# Fitting a minibinder to the glycine cleavage system transcriptional repressor

How can a small helical protein cover a surface where oily side chains lie among charges and hydrogen-bonding groups? Burying hydrocarbon is generally favorable, but a polar group pulled out of water needs a new partner. The target here, the bacterial glycine cleavage system transcriptional repressor, poses this problem across several strands, a helix and adjoining loops.

Target sequence: MKSFLISVLGDDKSGLVDGLSKIIVANNGDWIESNMSSFEGKFAGILKVNVPSSNAAKLKKELTSSTLGLQIACEETKPVDELNNVMSYNIELIGQNHVGIINKLSHVLADELEANVEELKTEIIDASMSGEQLFKAQINLHLPNSLDENLIRDKLEQIADEMMVEIYSYES

Starting minibinder, 73 residues in three helices: SLRRISEALDRWLAELDELAREKGLSPSETARLESAMGNVGFFLAQHLPGDDEAIERLADEYGRDIIEAFARQ

Modelled complex:
Amino acid sequence: MKSFLISVLGDDKSGLVDGLSKIIVANNGDWIESNMSSFEGKFAGILKVNVPSSNAAKLKKELTSSTLGLQIACEETKPVDELNNVMSYNIELIGQNHVGIINKLSHVLADELEANVEELKTEIIDASMSGEQLFKAQINLHLPNSLDENLIRDKLEQIADEMMVEIYSYES
Amino acid sequence: SLRRISEALDRWLAELDELAREKGLSPSETARLESAMGNVGFFLAQHLPGDDEAIERLADEYGRDIIEAFARQ
């Protein structure tokens, strides 16, 4: 089995996900995980696919030569074992959005916490009447050392005004 | 590592701010583009642990492609 990260970009239209899925299935591949967005008439995203090694070259060729109208890039990834016996944190945060909040979040996680991110997803939520925007993030991470949850919360709350942070920790 | 994505996001933010001004994007449109680019970067860090060269290369290539796609609109 080989794993690929596949980035996609193009004009948004119906049938793009279905078309990608059909190519992957035709090569006996599995669509493992993805993050796809539609905004301003564009379709953009990235997905992880596992495929039998004998079909890997064919899959890459069929994706890059497809008629879906997408710019496609494929990068083979190495197998990664799941971490065991580490402290894991489930974090939800919601706060007032501002330009560059993504950068501040990434700097806290990388530089201040030195976190290994197992999953991180962000979302912008518009308040319908006020035009106010909220930033929401859902984070699963592992830390190299056990840290006090209050320290983690304090670091994350500094990213934006009125940040609310919920943390759940466990050993895995 | 996530540090490589953080560095890429710094570069993307600067270019995105210029693009947003040039195209007249609203703050809401800009925020959605930032979120989409950030999510792709975080996805790279999640699935390429320990491969900083691949992370940096892919982050720069994808960020440039998105910015160019919006510049053509």
């Amino acid at each position: 089995m080989k794993s690929f990260l596949i980035s996609v970009l193009g004009d948004d239209k119906s049938g793009l996900v279905d078309g990608l899925s059909k190519i992957i299935v035709a090569n006996n591949g599995d669509w493992i995980e993805s993050n796809m967005s539609s905004f301003e008439g564009k379709f953009a995203g990235i997905l992880k696919v596992n495929v039998p090694s004998s079909n890997a070259a064919k899959l890459k060729k069929e994706l890059t030569s497809s008629t879906l109208g997408l710019q496609i890039a494929c990068e083979e990834t190495k197998p990664v074992d799941e971490l065991n016996n580490v402290m894991s944190y489930n974090i939800e945060l919601i706060g007032q959005n501002h330009v560059g909040i993504i950068n501040k979040l990434s700097h806290v996680l990388a530089d201040e916490l030195e976190a290994n991110v197992e999953e991180l997803k962000t979302e912008i939520i518009d308040a319908s009447m006020s035009g106010e925007q909220l930033f929401k993030a859902q984070i699963n991470l592992h830390l190299p050392n056990s840290l006090d949850e209050n320290l983690i919360r304090d670091k994350l709350e500094q990213i934006a005004d009125e940040m609310m942070v919920e943390i759940y920790s466990y050993e895995s | 590592s996530l540090r490589r994505i953080s560095e890429a996001l710094d570069r993307w933010l600067a270019e995105l701010d210029e693009l947003a001004r040039e195209k007249g994007l609203s703050p809401s449109e800009t925020a959605r583009l930032e979120s989409a680019m950030g999510n792709v970067g975080f996805f790279l860090a999640q699935h390429l642990p320990g491969d900083d060269e691949a992370i940096e290369r892919l982050a720069d290539e994808y960020g440039r492609d998105i910015i160019e796609a919006f510049a053509r609109q």

All structures here are modeled, and every verdict on binding is a prediction drawn from them, with nothing measured. Mutations are always in the binder, and each variant is made from and compared with the template, the best design so far.

## Phenylalanine 43 to glutamate

Does the Glu43 variant bind the target less well than the template? Yes, it is predicted to bind far less well.

Binder Phe43 rests against target Leu5, Glu33, Ser34, Ile46, Leu47 and Lys48. Glutamate keeps only Ile46 from this set and adds a hydrogen bond to target Asn35. That bond probably cannot repay the lost packing and the cost of placing a charge beside hydrocarbon. The template stays.

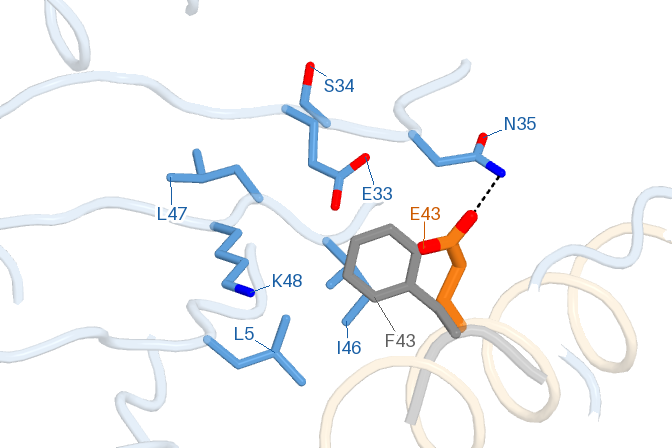
Phenylalanine 43 to glutamate, with the old side chain gray, the new one orange, and target residues including Leu5, Asn35 and Ile46 blue. The close-ups each come from a single predicted structure, whose polar contacts are dashed; the text goes by what most predictions agree on, which may be fewer bonds.

## Leucine 13 to glutamine, arginine 32 to histidine, phenylalanine 43 to valine

Is this variant a gain or a loss for binding? Seemingly a large loss, as modeled.

Binder Val43 reaches only target Ile46, and Gln13 merely grazes target Gly100 and Asn103, where leucine packs. Binder His32 replaces a salt bridge to target Asp126 with a hydrogen bond. Losing the ring at 43 is a plausible cause, given the previous variant, but all three mutations may contribute. None is kept.

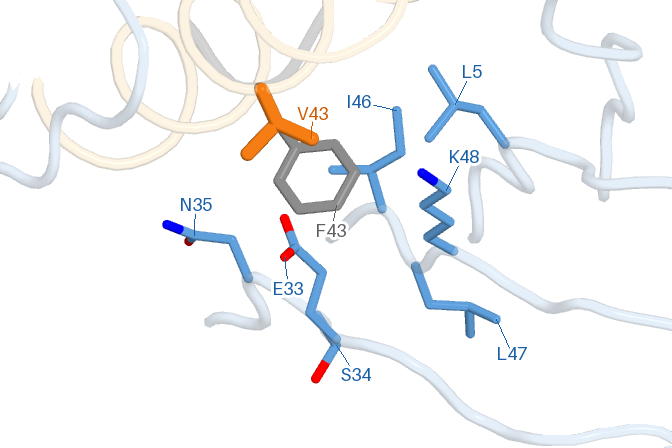
Phenylalanine 43 to valine, with target Leu5, Glu33, Ile46 and Lys48.

## Aspartate 10 to serine, aspartate 17 to glutamate, leucine 44 to alanine

Should we expect these mutations to leave binding intact, or change it? They are predicted to change it for the better.

Binder Asp10 hydrogen-bonds to target Asn103 and His107, whereas serine bonds to Asn103 through its own backbone. Binder Ala44 gives up packing against target Ile46, and position 17 still only skims target Val99. These local changes do not explain the gain, though binder Glu34 acquires a bond to the backbone of target Ile102. All three mutations enter the template.

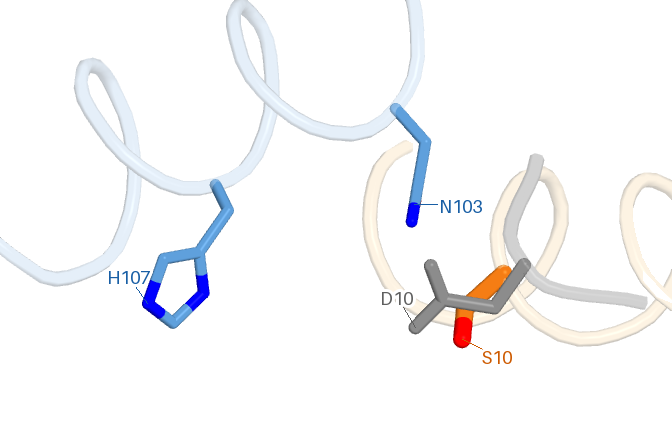
Aspartate 10 to serine, with target Asn103 and His107.

## Alanine 31 to valine

Is the Val31 variant worse at binding than the template? No, it is predicted to be better.

Binder Ala31 hardly reaches the target, while valine settles against target His98, Val99 and Ile124. Its extra methyl groups probably fill space beside these largely nonpolar neighbors. Since it is the only mutation, Val31 earns the credit, and it is carried forward.

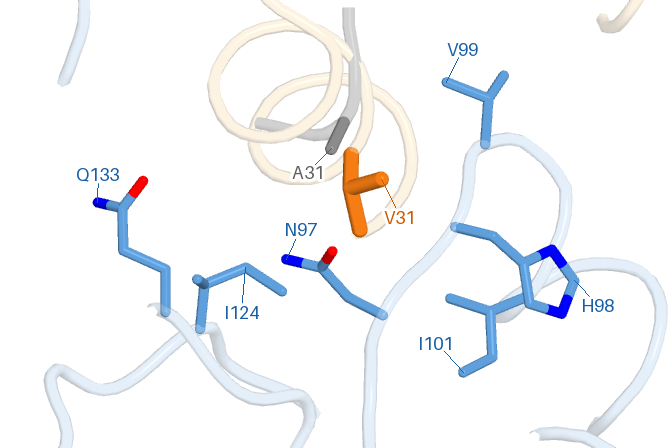
Alanine 31 to valine, with target His98, Val99 and Ile124.

## Leucine 13 to glutamate, phenylalanine 42 to arginine, phenylalanine 70 to leucine

Are these mutations expected to enhance affinity or reduce it? They are expected to reduce it greatly.

In the template, binder Leu13 touches target Gly100, Phe42 lies against target Ile102, Ser106 and Leu120, and Phe70 meets target Phe39, Glu40 and Lys42. The variant cannot be placed reliably, so its contacts are unknown. Putting charges at two packing positions while shrinking a third plausibly disrupts the fit. The template stands.

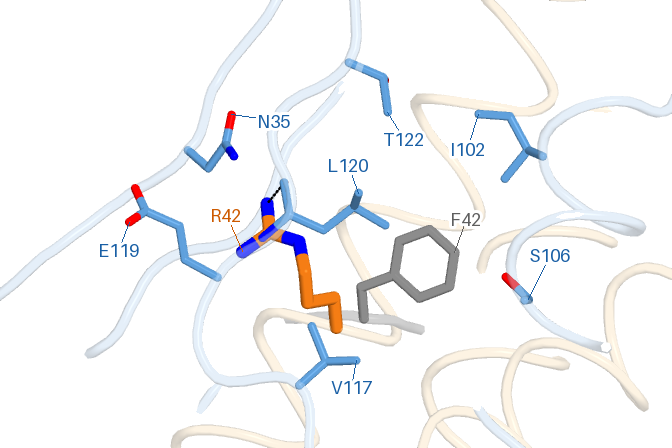
Phenylalanine 42 to arginine, with target Ile102, Ser106 and Leu120.

## Serine 28 to glutamate, histidine 47 to arginine, leucine 58 to arginine

Does this variant bind less well than the template? Yes, far less well, by prediction.

Binder His47 sits against target Leu5 and Lys48 and hydrogen-bonds to target Glu33. Binder Ser28 bonds to target Asn97 and Gln133, while Leu58 brushes target Ile46. Arginine may be too long to take histidine's place, but with no trustworthy arrangement for the new complex, the cause remains open. The mutations are dropped.

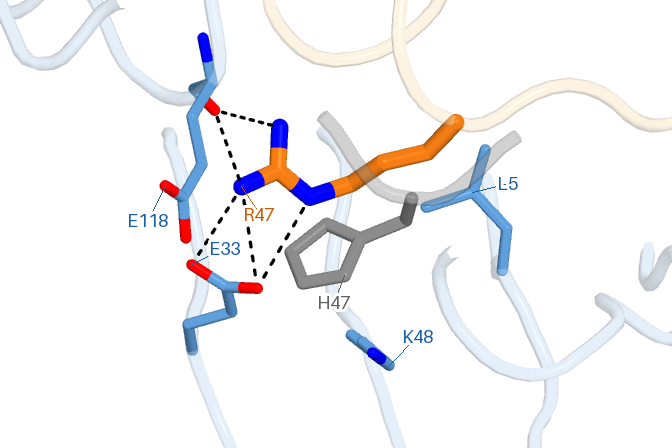
Histidine 47 to arginine, with target Leu5, Glu33, Lys48 and Glu118.

## Serine 28 to glutamate, asparagine 39 to methionine

Would you call this pair a gain or a loss for binding? The prediction is a large loss.

Binder Asn39 hydrogen-bonds to both the side chain and the backbone of target Thr122. Methionine lies against target Asn35 and Gly45 but makes neither bond. Binder Glu28 keeps a bond to target Gln133 while bringing its negative charge near target Asp126. Either change could hurt, and neither is kept.

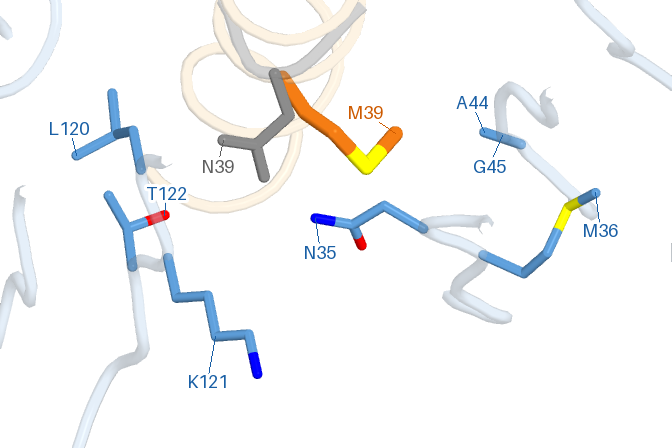
Asparagine 39 to methionine, with target Asn35, Gly45 and Thr122.

## Leucine 2 to arginine, glutamate 34 to glutamine

Should we expect this pair to leave binding intact, or change it? Modeled binding changes, much for the worse.

Binder Leu2 nestles against target Leu109, Ala110 and Val117, whereas arginine lies against target Glu114. Binder Glu34 hydrogen-bonds to the target backbone from Gly100 to Asn103, and glutamine retains only packing on Ile102. A carboxylate suits the exposed backbone NH groups where a helix begins, so its removal may matter, but the two mutations are not separated here. The template is unchanged.

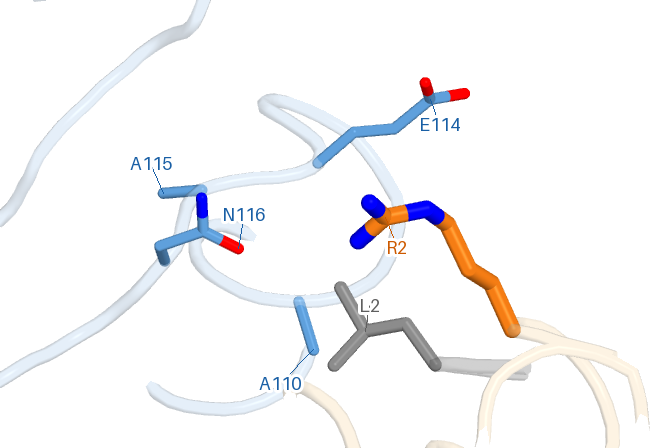
Leucine 2 to arginine, with the old binder laid onto the new pose, beside target Ala110, Glu114, Ala115 and Asn116.

## Asparagine 39 to methionine

Is the Met39 variant worse at binding than the template? Yes, it is predicted to be far worse.

Methionine preserves contact with target Asn35 but again forfeits the hydrogen bonds to target Thr122. This mutation therefore produces a large loss without any change at binder position 28. The likely reason is that this target strand needs a polar partner, which an amide supplies. Binder Asn39 stays.

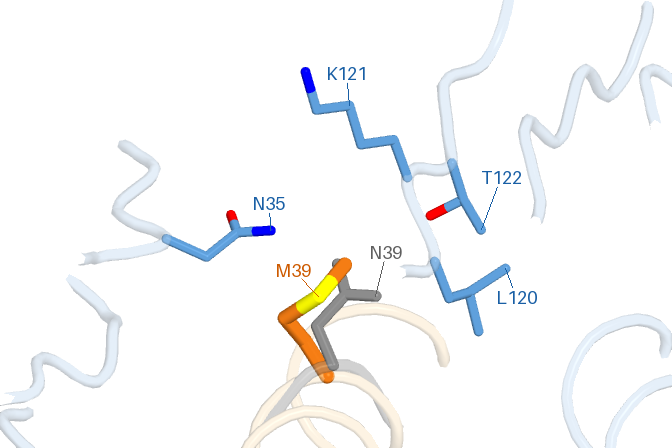
Asparagine 39 to methionine, with target Asn35, Leu120, Lys121 and Thr122.

## Arginine 32 to leucine, histidine 47 to serine, leucine 48 to threonine

Is this combination expected to raise affinity or lower it? It is expected to lower it sharply.

Binder Arg32 leans on target Phe39 and Ile124. Binder His47 and Leu48 both cover target Leu5, with histidine bonding to target Glu33 and leucine reaching target Glu75 and Thr77. Shorter polar side chains may leave this patch uncovered, although the variant yields no dependable structure in which to check. The template is retained.

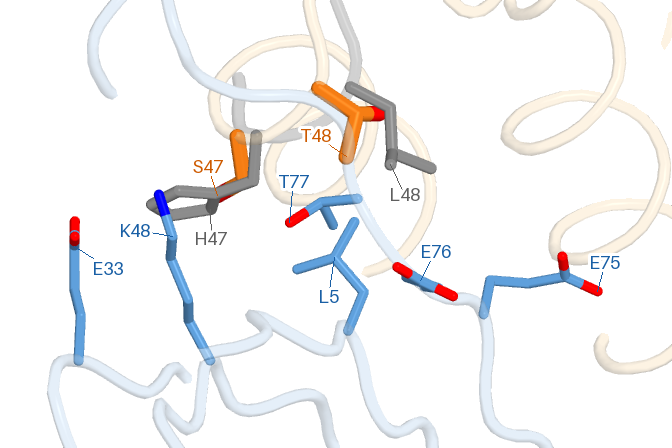
Histidine 47 to serine and leucine 48 to threonine, with target Leu5, Glu33, Lys48, Glu75 and Thr77.

## Leucine 2 to arginine, glycine 38 to serine, tyrosine 62 to phenylalanine

Does this variant bind less well than the template? No, it is predicted to bind better.

Binder Ser38 forms a hydrogen bond to target Ser106, where glycine only grazes target Ile102. Binder Phe62 rests on target Ala44, giving up tyrosine's bonds to the backbone of target Val8 and Gly45. Binder Arg2 again leaves leucine's hydrophobic patch for target Glu114.

The serine bond is an appealing explanation, but no mutation is isolated. Arg2 is evidently tolerable in this company, which casts some suspicion on binder Gln34 in the earlier pair. All three mutations join the template.

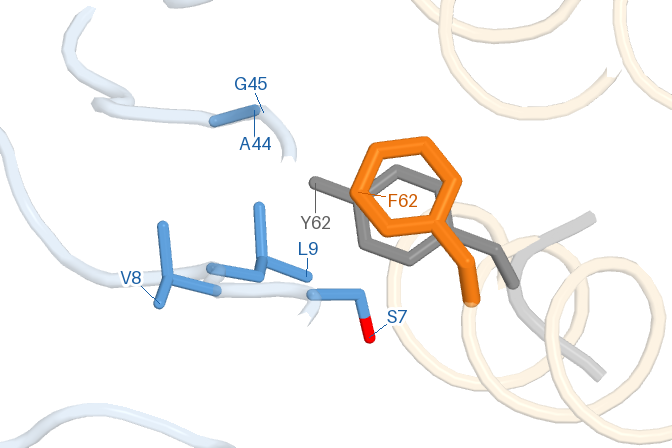
Tyrosine 62 to phenylalanine, with target Ser7, Val8, Leu9, Ala44 and Gly45.

## Arginine 2 to methionine, arginine 57 to glutamate, glutamate 61 to aspartate

In your view, is this variant a gain or a loss? Seemingly a large loss in computed binding.

Binder Met2 trades target Glu114 for the patch around target Leu109, Ala110 and Val117. Reversing the charge at binder position 57 removes a salt bridge to target Glu75, and shortening position 61 loses target Ala73. The binder also shifts as a whole, so the broken bridge is only one possible cause. The variant is set aside.

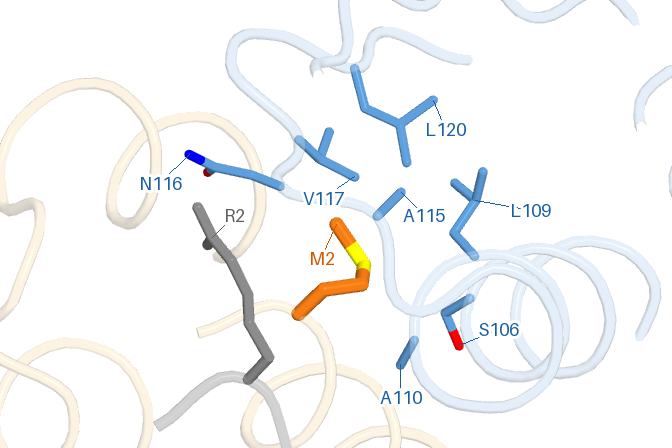
Arginine 2 to methionine, with target Ser106, Leu109, Ala110, Val117 and Leu120.

## Leucine 13 to methionine, glutamate 34 to phenylalanine

Should these mutations leave binding intact, or change it? They are predicted to make it far worse.

Binder Met13 keeps leucine's contact with target Asn103 but loses target Ile102. Binder Phe34 touches Ile102, as does Glu34, which in this template no longer makes its backbone bonds. Such modest differences do not explain so large a drop. Neither mutation is adopted.

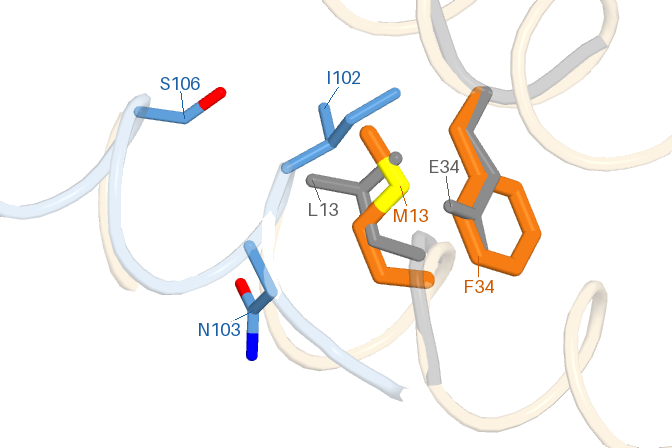
Leucine 13 to methionine and glutamate 34 to phenylalanine, with target Ile102, Asn103 and Ser106.

## Serine 28 to glutamate

Is the Glu28 variant worse at binding than the template? No, it is predicted to be about equivalent.

Serine and glutamate both rest against target Ile124, and neither makes a hydrogen bond there. The position seems able to accommodate the added length and charge without benefiting from them. The template keeps Ser28.

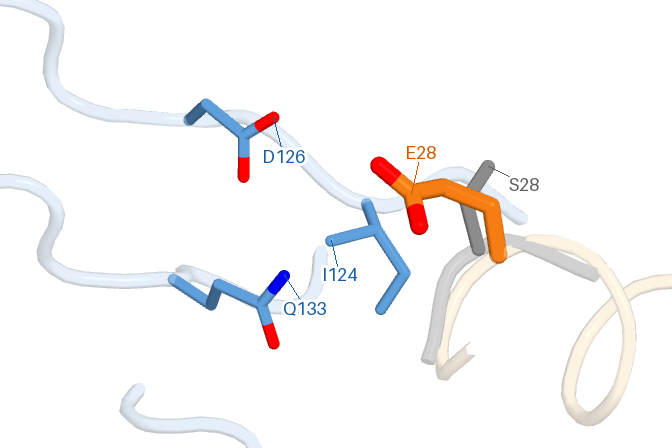
Serine 28 to glutamate, with target Ile124, Asp126 and Gln133.

## Alanine 44 to lysine

Is lysine here expected to enhance affinity or reduce it? It is expected to reduce it greatly.

Binder Ala44 scarcely meets target Leu5 and Ile46, while lysine presses against both. More contact need not help: a long, charged side chain beside these hydrocarbons probably sheds water without compensation, or crowds the interface. Alanine remains.

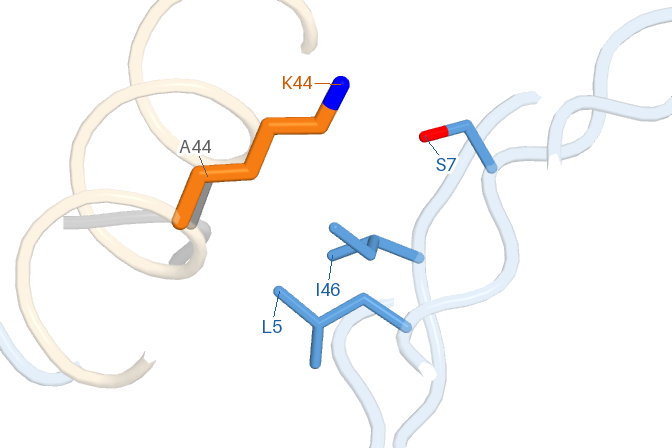
Alanine 44 to lysine, with target Leu5, Ser7 and Ile46.

## Phenylalanine 42 to isoleucine, phenylalanine 43 to tyrosine

Does this variant bind less well than the template? Yes, its predicted binding is weaker.

Binder Ile42 keeps target Leu109 and Val117 but loses Ser106. Binder Tyr43 gains a hydrogen bond to target Glu33 but loses packing against target Ser34, Leu47 and Lys48. The new bond apparently fails to offset the looser fit, though each mutation's share is unknown. Both phenylalanines stay.

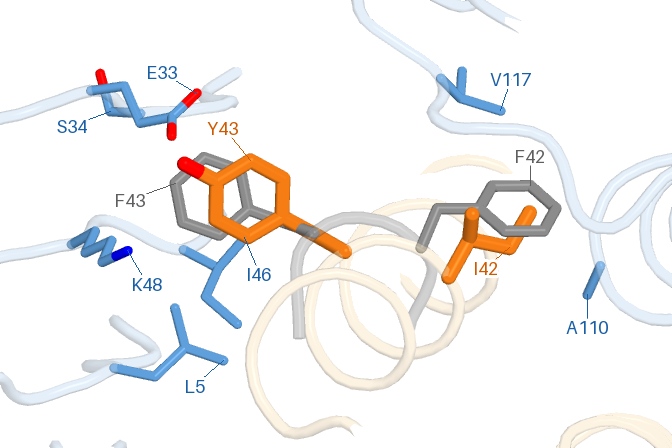
Phenylalanine 43 to tyrosine and phenylalanine 42 to isoleucine, with target Leu5, Glu33, Ile46 and Val117.

## Serine 28 to glutamate, methionine 37 to phenylalanine

Is this pair a gain or a loss for binding? Seemingly a gain, as modeled.

Binder position 28 goes from packing against target Ile124 to hydrogen-bonding with its backbone. Neither side chain at binder position 37 touches the target consistently. Because Glu28 alone is neutral on this same template, the gain seems to require Phe37, alone or together with Glu28. The ring might adjust the binder's internal packing, but the contacts do not establish this. Both mutations are kept.

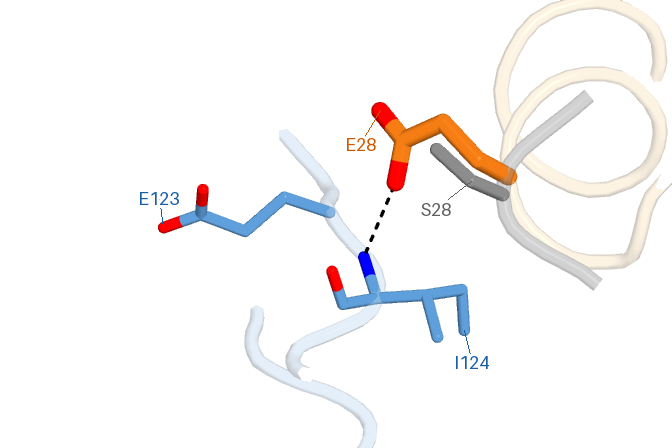
Serine 28 to glutamate, with target Glu123 and Ile124.

## What this target asks of a binder

This last variant is the best overall, with a confidently modeled interface and far better predicted binding than the start. Its new residues are Arg2, Ser10, Glu17, Glu28, Val31, Phe37, Ser38, Ala44 and Phe62.

Final sequence: SRRRISEALSRWLAELEELAREKGLSPEETVRLESAFSNVGFFAAQHLPGDDEAIERLADEFGRDIIEAFARQ

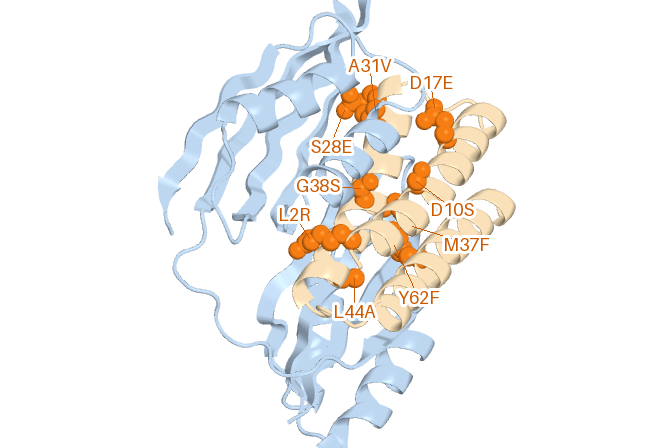
The whole final complex, with the target pale blue, the binder pale orange, and side chains that differ from the start as orange spheres.

The predictions favor an interface centered on the binder's second helix. Single mutations give the firmest lessons: phenylalanine at 43 over target Leu5 and Ile46, a hydrogen-bonding amide at 39 beside target Leu120 and Thr122, a compact branched hydrophobe at 31 against target Ile124, and a small, uncharged side chain at 44.

Combined mutations more tentatively favor binder Phe42 against target Leu109 and Val117, His47 and Leu48 over target Leu5, and Leu13 and Glu34 beside target Ile102. They also support binder Ser38 bonding to target Ser106, Arg57 pairing with target Glu75, and a phenylalanine at 37.

The predictions disfavor putting charge against the target's Leu5 and Ile46 patch, shrinking the binder's interfacial rings, and trading the hydrogen bonds of binder Asn39 for nonpolar bulk.